The target is a bacterial plasmid stabilization protein: MAEYRVFETNQFYKDLTKLAPHRENQIRAKLVKYCYPQIRQEPHFGPNIKRLKGWEPPTWRYRIGDWRFFYEIDEPNKIVSFLTMEHRREAYR

The starting nanobody, numbered sequentially along its chain: QVQLQESGGGLVQAGGSLRLSCAASGSISSFNLAGWYRQAPGKQREFVAISNDYRAFYAGSVKGRFTISRDNAKNTVYLQMNSLEPEDTAVYYCNVRDIRRRYWGQGTQVTVSA

Structure prediction before any mutation:
């Protein structure tokens, strides 16, 4: 079965590196251990996955605790690009 | 809002090189993601390359021959194409994305003669 490749965009990388180091490490560990493996196998559906209404091109959100991680899917090429991350209080602005 | 203008296409002999440019204008502060796609006559548009500031992914057919790069000061994305083959003949499109929107260029023709 084809596996999706995960790509972190400029803004996503910047969002992670602006966090306090211990928080960045915790979030990266959860992304690597839980989010990215799930996304590589099935990025469209899952308990932490939601497709965002009204976004073009189509955009999905993966949730870990109070954090939201936004991504797009390039279906023909099996590439998932993480666009940005936001804390719960800012996620729907 | 954002306008993309590709340039650098043309006719080249097999084994030759070309550098494509894609200049962005309008209200974009930086590219979150940039890429190149191509479409040969009668075929579907296919992926060539995608990059951020740190790394790139390439289609298998162009890996090792093509290099995507960018000049953020000029809001310009490049595709250096080396060791060109007739099978690389296509219209090449650049594509950029900010956080919420994706933008496409109008395309530039690349023709590789045997």
């Amino acid at each position: 079965m084809a596996e999706y490749r995960v790509f972190e965009t400029n803004q996503f990388y910047k969002d992670l590196t602006k966090l306090a180091p211990h928080r960045e490490n915790q979030i990266r560990a959860k992304l690597v251990k839980y989010c990215y493996p799930q996304i590589r196998q099935e990025p469209h559906f899952g308990p932490n996955i939601k497709r965002l209404k009204g976004w073009e091109p189509p955009t999905w959100r993966y949730r870990i605790g109070d954090w939201r991680f936004f991504y797009e899917i390039d279906e023909p090429n099996k590439i998932v690009s993480f666009l940005t991350m936001e804390h719960r209080r800012e996620a729907y602005r | 809002q954002v306008q993309l203008q590709e340039s650098g296409g043309g006719l080249v002999q097999a084994g030759g090189s070309l550098r494509l440019s894609c200049a962005a204008s309008g209200s974009i502060s930086s590219f979150n993601l940039a890429g190149w796609y191509r479409q040969a006559p009668g075929k579907q548009r296919e992926f060539v390359a995608i990059s951020n500031d740190y790394r790139a992914f390439y289609a298998g057919s162009v890996k090792g021959r093509f290099t995507i790069s960018r000049d953020n000061a000029k809001n310009t994305v490049y595709l250096q194409m080396n060791s060109l083959e007739p099978e690389d003949t296509a219209v090449y499109y650049c594509n950029v994305r900010d956080i919420r929107r994706r933008y496409w260029g109008q395309g530039t023709q690349v023709t590789v003669s045997a």

All structures and changes in binding described here were predicted by computation, and none was checked by measurement.

## Trial 1: Positions 32 and 56

N32T+A56E scored below the starting design. In CDR1, N32 had hydrogen-bonded to the target's T9 and to the backbone of N10, Q11 and L83, while A56 in CDR2 only grazed target F7. The variant could not be placed reliably, so a disturbed network around position 32 is only a possible explanation.

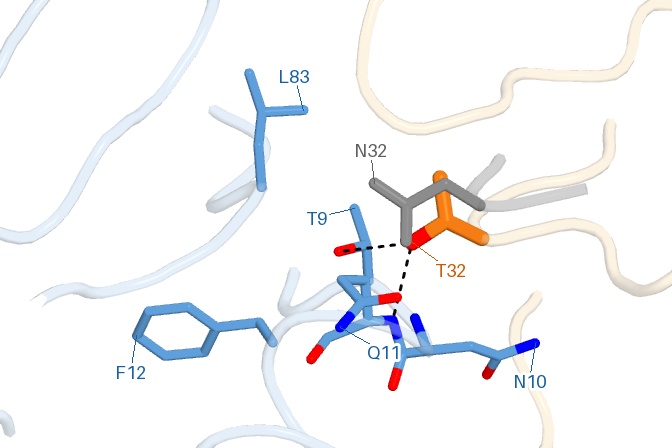
N32T near target T9, N10 and Q11, with the old side chain in gray, the new one in orange and target residues in blue. Each close-up shows one of several predicted models, with close polar atoms joined by dashes; the discussion ignores those that don't recur across predictions.

## Trial 2: Positions 52, 54 and 58

N52L+Y54M+Y58K, all in CDR2, ranked worse than the start. N52 had rested on target F7 and T9 and hydrogen-bonded to the E8 backbone, Y54 had leaned on target Y13, and Y58 was peripheral. Leucine's side chain cannot hydrogen-bond, which may have mattered, but no dependable complex emerged.

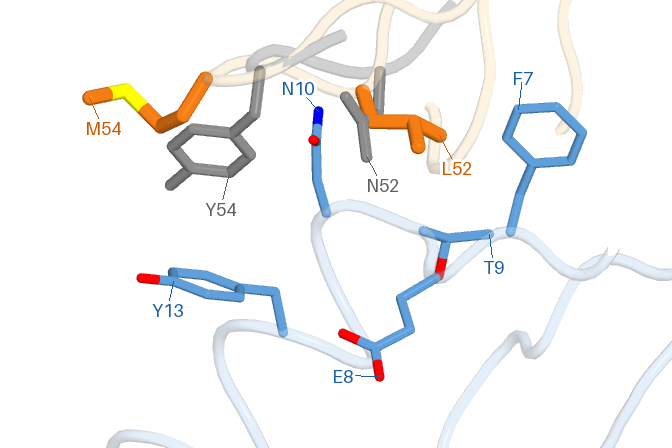
N52L and Y54M beside target F7, E8, T9 and Y13.

## Trial 3: Positions 53 and 100

The calculation disfavored D53H+R100L. D53 in CDR2 had gripped target N10 through hydrogen bonds and packing, and R100 in CDR3 had lain against target W55. Both mutations removed a charge, but the uncertain binding mode left their effects unresolved.

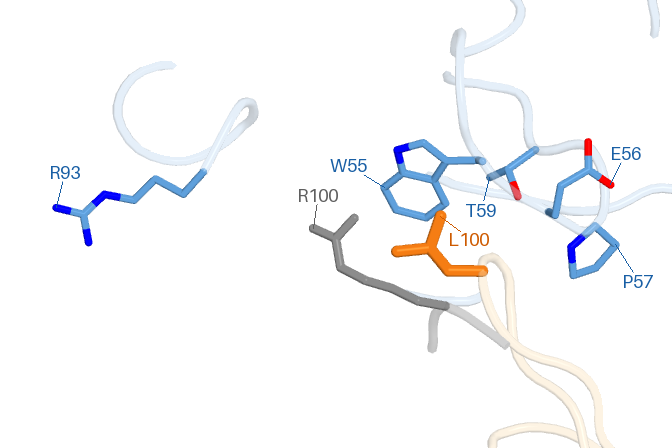
R100L near target W55 and P57, with the variant laid onto the earlier design's pose.

## Trial 4: Positions 51 and 54

S51F+Y54L also scored below the start. It put a large ring where a serine had only brushed target F7, and removed the ring that met target Y13. Crowding or lost aromatic packing could be responsible, though the model was too unsure to show either.

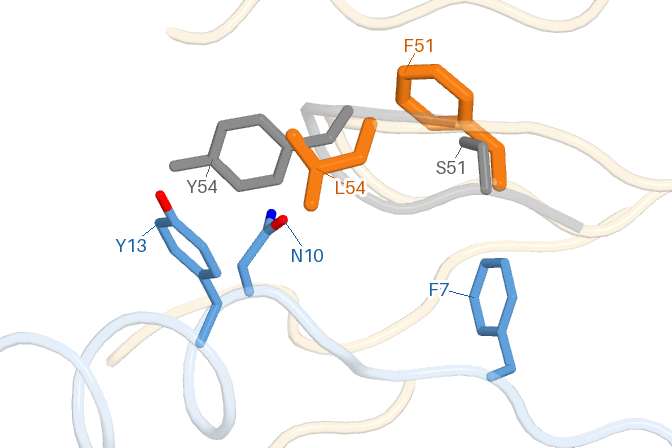
S51F and Y54L with target F7, N10 and Y13.

## Trial 5: Positions 31, 33 and 50

F31N+L33I+I50L ranked worse. F31 had reached target N10 through its backbone, L33 had covered target F7 and T9, and I50 had sat against target I79. Swapping leucine and isoleucine keeps a side chain greasy but moves its branch point, which can matter on a snug surface. No trustworthy pose was available to test that idea.

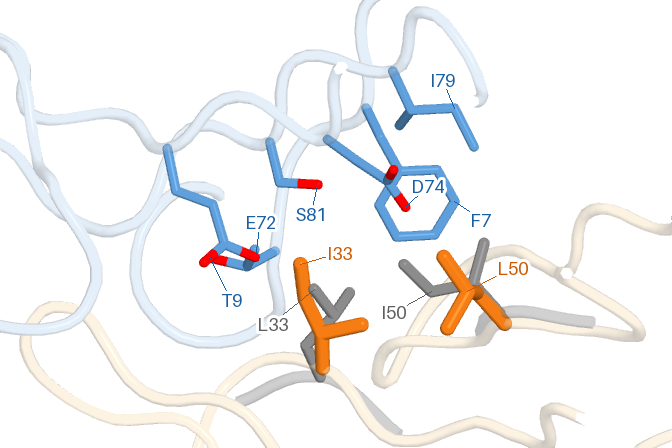
L33I and I50L near target F7, T9 and I79, with the variant laid onto the earlier design's pose.

## Trial 6: Positions 32 and 57

N32E+F57D scored far above the start and became the running best. In CDR2, F57 had packed against the target's R5, F7 and I79; D57 instead formed a salt bridge with R5. E32 lost the hydrogen bonds to target T9 and L83, but kept bonds to the backbone of N10 and Q11 and packed along T9 to Q11. In the framework, Y37 traded a hydrogen bond to target D74 for packing on N77.

Giving the target's arginine an opposite charge is a plausible source of the gain, although the two mutations arrived together and share the credit.

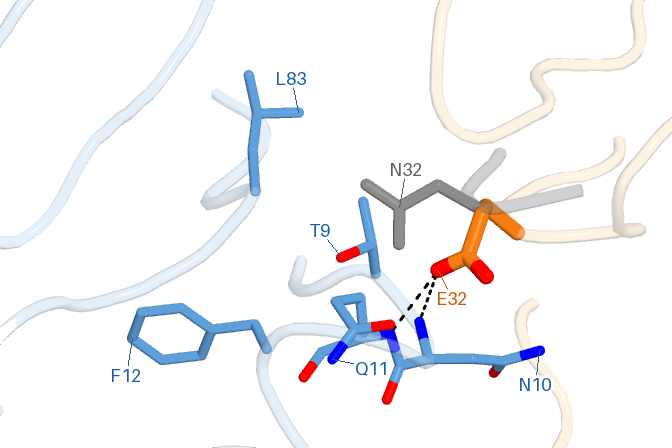
N32E beside target T9, N10, Q11 and L83.

## Trial 7: Positions 57 and 59

D57S+A59D ranked worse than the running best. S57 gave up the salt bridge to target R5 and touched F7, while D59, replacing a barely involved alanine, took over the bridge. The binder also lost a backbone hydrogen bond from Y58 to R5, and E32's packing on target Q11. Where the acid sits may therefore matter as well as its charge.

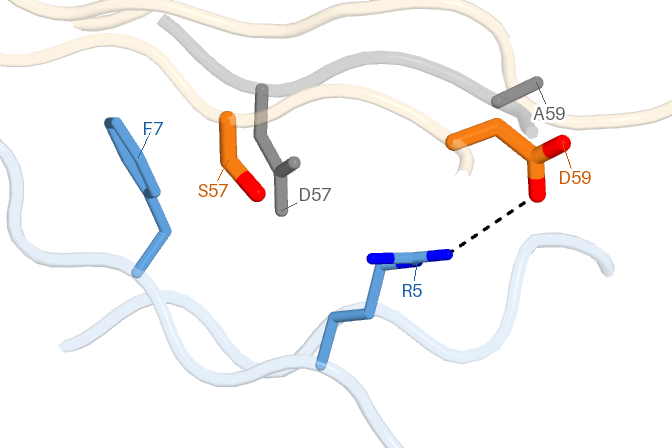
D57S and A59D with target R5 and F7.

## Trial 8: Positions 53, 54 and 57

D53N+Y54F+D57W was strongly disfavored by the calculation. The first two mutations subtly altered the residues facing target N10 and Y13, and the third replaced the charged partner of target R5 with a bulky ring. Losing that salt bridge is a reasonable suspect, but the variant's placement was unreliable.

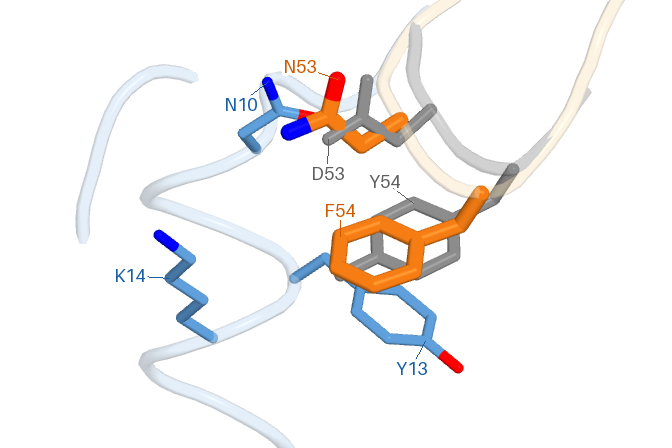
D53N and Y54F near target N10, Y13 and K14.

## Trial 9: Positions 31, 32 and 57

F31L+E32N+D57G scored far below the running best. L31 kept the backbone hydrogen bond to target N10, and the restored N32 still bonded to the backbone of N10 and Q11. G57, however, had no side chain to offer target R5, and both L33 and N52 lost their packing on target F7. The predicted loosening thus spread beyond the mutated sites.

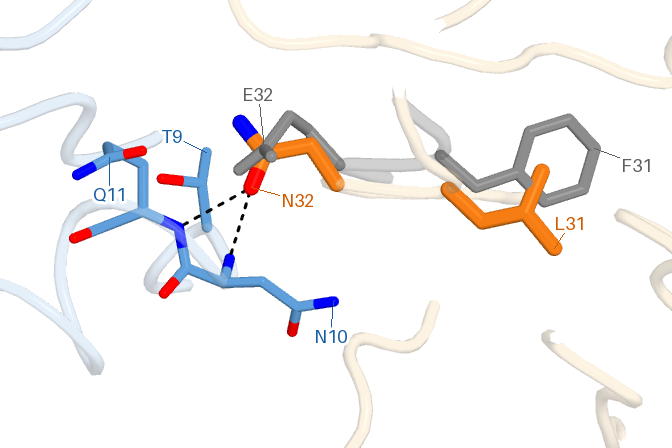
F31L and E32N beside target T9, N10 and Q11.

## Trial 10: Positions 54, 55 and 97

Y54M+R55L+R97H ranked far worse. Y54 had packed against target N10 and Y13, R55 had touched target F7 and hydrogen-bonded to the V6 backbone, and R97 in CDR3 had formed a salt bridge with target E72. Histidine is shorter and mostly neutral, so it would probably replace that bridge poorly. The new contacts could not be established.

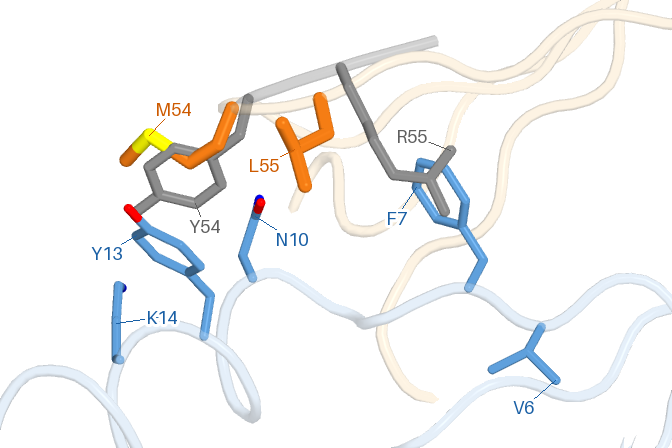
Y54M and R55L with target V6, F7, N10 and Y13.

## Trial 11: Positions 33, 51 and 53

The calculation strongly disfavored L33I+S51D+D53Q. These mutations reshaped the side chain over target F7 and T9, added a charge near F7, and made the partner of target N10 longer and neutral. With no credible complex, none could be singled out.

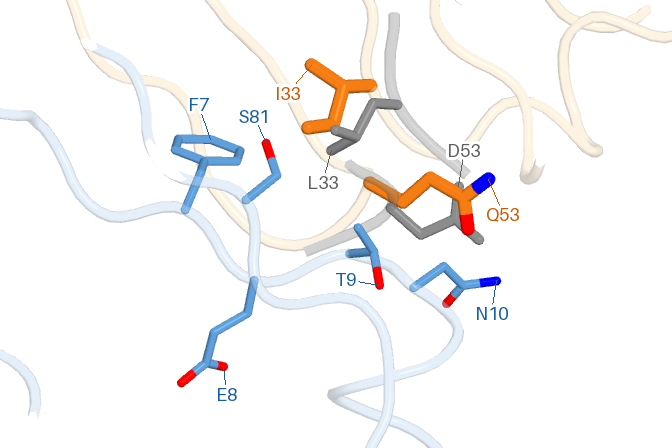
L33I and D53Q near target F7, T9 and N10.

## Trial 12: Positions 50, 51 and 53

I50T+S51R+D53A scored far below the running best. The smaller, more polar T50 still met target F7 but lost I79, as did framework residue F47. R51 found no lasting partner, and A53 held target N10 only through its backbone. New contacts from R102 to target I79 and S81 apparently could not offset the thinner hydrophobic packing and reduced hold on N10.

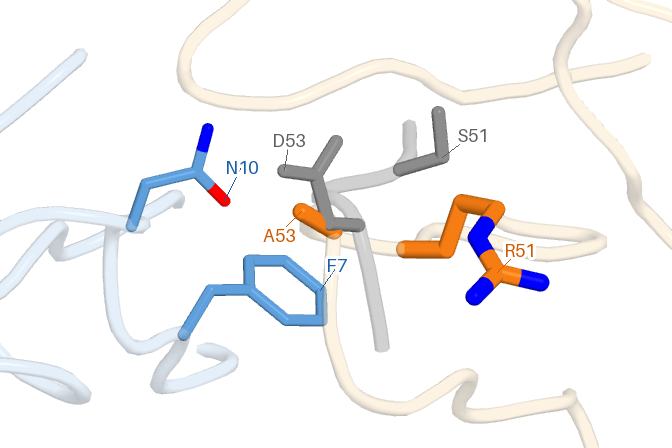
S51R and D53A with target F7 and N10.

## Trial 13: Positions 51, 57 and 59

S51W+D57R+A59W ranked far worse. Tryptophans replaced small residues at the margins of target F7 and R5, and the acid paired with R5 became positive. Repulsion and crowding would both be expected, though the prediction settled on no convincing arrangement.

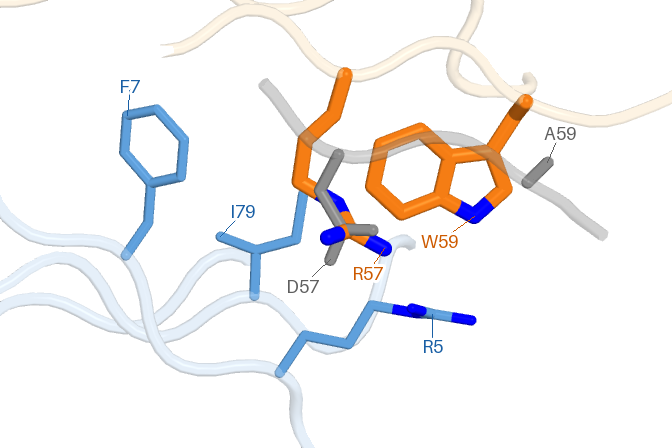
D57R and A59W near target R5, F7 and I79.

## Trial 14: Positions 34, 97 and 99

A34S+R97K+I99G was favored by the calculation and became the running best, keeping N32E+F57D. Position 34 made no stable contact before or after, K97 preserved the salt bridge to target E72, and G99 gave up isoleucine's packing on target Q11.

The new contacts appeared elsewhere. R100 packed against target P57 and hydrogen-bonded to its backbone, and E32 gained a backbone-to-backbone bond with target N10, although R102 lost a salt bridge to target D74. Glycine's flexibility may have let CDR3 settle differently, but its contribution was not isolated.

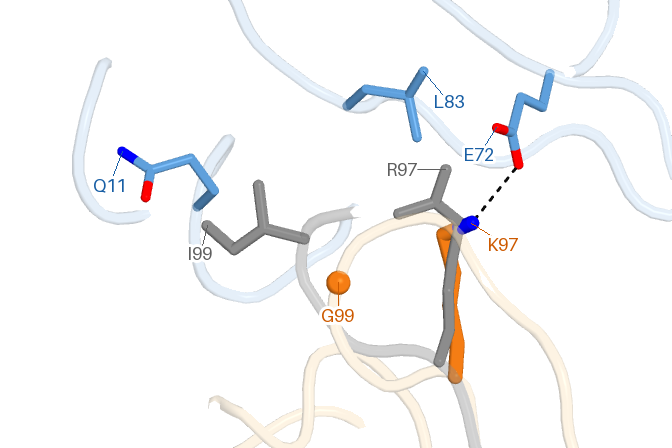
R97K and I99G with target Q11, E72 and L83.

## Trial 15: Positions 51, 58 and 100

S51H+Y58E+R100Y scored far below the new running best. Positions 51 and 58 stayed marginal, near target F7 and R5 respectively. R100 had engaged target P57, hydrogen-bonded to T59 and formed a salt bridge with E72, whereas Y100 held on to nothing. That was the likeliest cost, since tyrosine lacks arginine's positive charge and flexible reach.

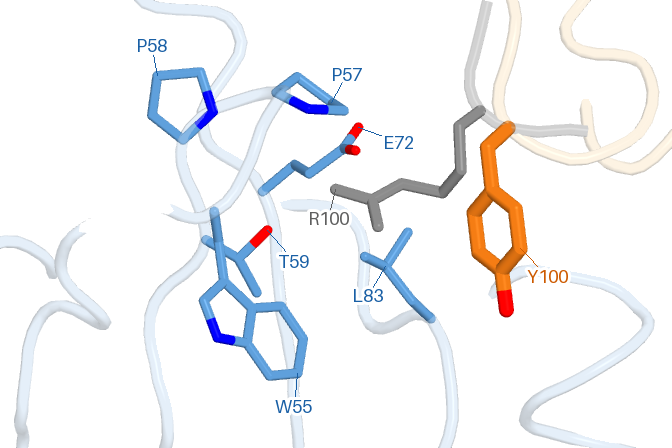
R100Y near target P57, T59 and E72.

## Trial 16: Positions 32, 97 and 99

E32D+K97R+G99I ranked worse. The shorter D32 gained a hydrogen bond to target T9 but stopped packing on Q11. R97 still paired with target E72, and I99 merely skimmed Q11. With these two CDR3 residues restored, R100 lost its hold on target P57, supporting the idea that they help position it, though E32D clouds the comparison.

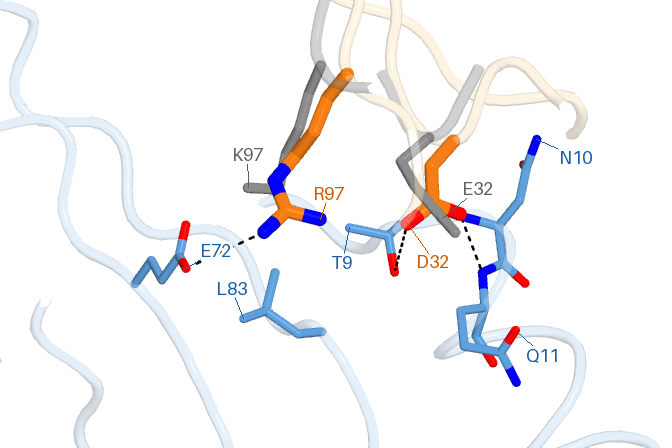
E32D and K97R with target T9, N10, Q11 and E72.

## Trial 17: Positions 32 and 55

E32Y+R55K was strongly disfavored. R55 had by now only a faint contact with target F7, while E32 was closely engaged with target T9, N10 and Q11. A bulky ring may not fit against that stretch, but the doubtful pose leaves this a guess.

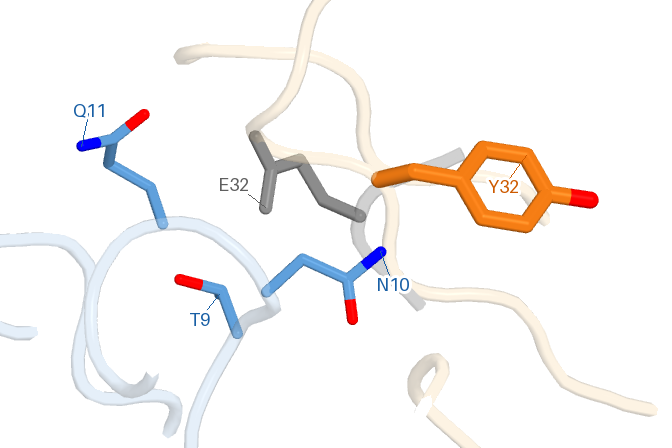
E32Y beside target T9, N10 and Q11.

## Trial 18: Positions 53 and 54

D53P+Y54M scored far below the running best. Proline has neither a backbone NH nor a polar side chain, so it would be unlikely to reproduce D53's bonds to target N10. Methionine removed the ring against target N10 and Y13. No reliable structure was obtained to separate these effects.

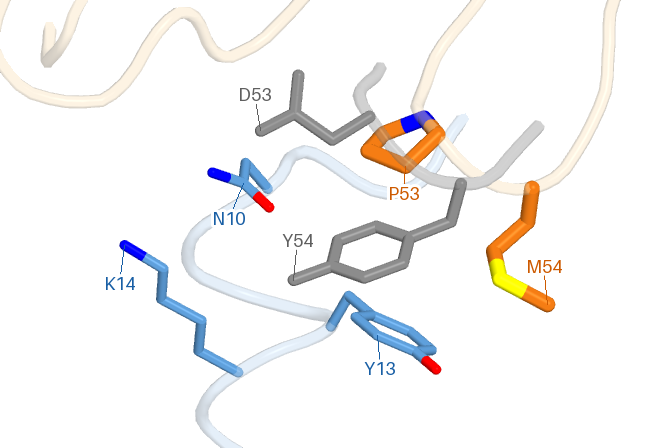
D53P and Y54M near target N10, Y13 and K14.

## Trial 19: Positions 100 and 102

R100G+R102L ranked far worse. G100 lost the bonds to target T59 and E72 and scarcely reached P57, while position 102 stayed on the fringe near target D74. Farther away, E32 lost its backbone-to-backbone bond with target N10, and D57 its packing on R5. As in trial 15, removing R100 looked like the main cost.

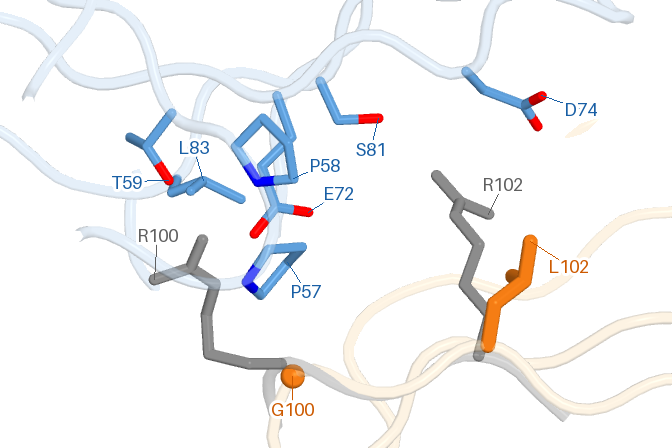
R100G and R102L with target P57, T59, E72 and D74.

## The best design

The best design came from trial 14 and carried N32E+A34S+F57D+R97K+I99G. It ranked far better than the start, with a confidently predicted interface.

Its sequence: QVQLQESGGGLVQAGGSLRLSCAASGSISSFELSGWYRQAPGKQREFVAISNDYRADYAGSVKGRFTISRDNAKNTVYLQMNSLEPEDTAVYYCNVKDGRRRYWGQGTQVTVSA

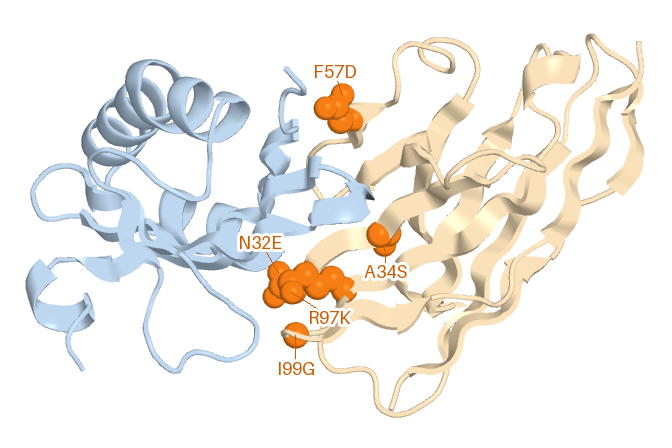
The final complex, with the target in pale blue, the binder in pale orange and side chains that differ from the start as orange spheres.

## What this target wants

The predictions favor well-placed complementary charges: an aspartate at binder position 57 for target R5, and a lysine at 97 and an arginine at 100 for target E72. R100 also reaches target P57 and T59, perhaps helped by glycine at 99.

Around target N10, they favor hydrogen bonding from E32, D53 and the backbone at 31, with the ring of Y54 against target Y13 and N52 bonded to the target's E8 backbone. The hydrophobic patch at target F7 and I79 suits the binder's L33, I50 and framework aromatics Y37 and F47.

The calculations argue against moving or removing the acid at 57, replacing R100 once it engages E72, changing D53 or Y54, and putting large or charged side chains at 51. Every trial changed several residues at once, so these preferences are inferences, firmest where the lost contacts could be seen.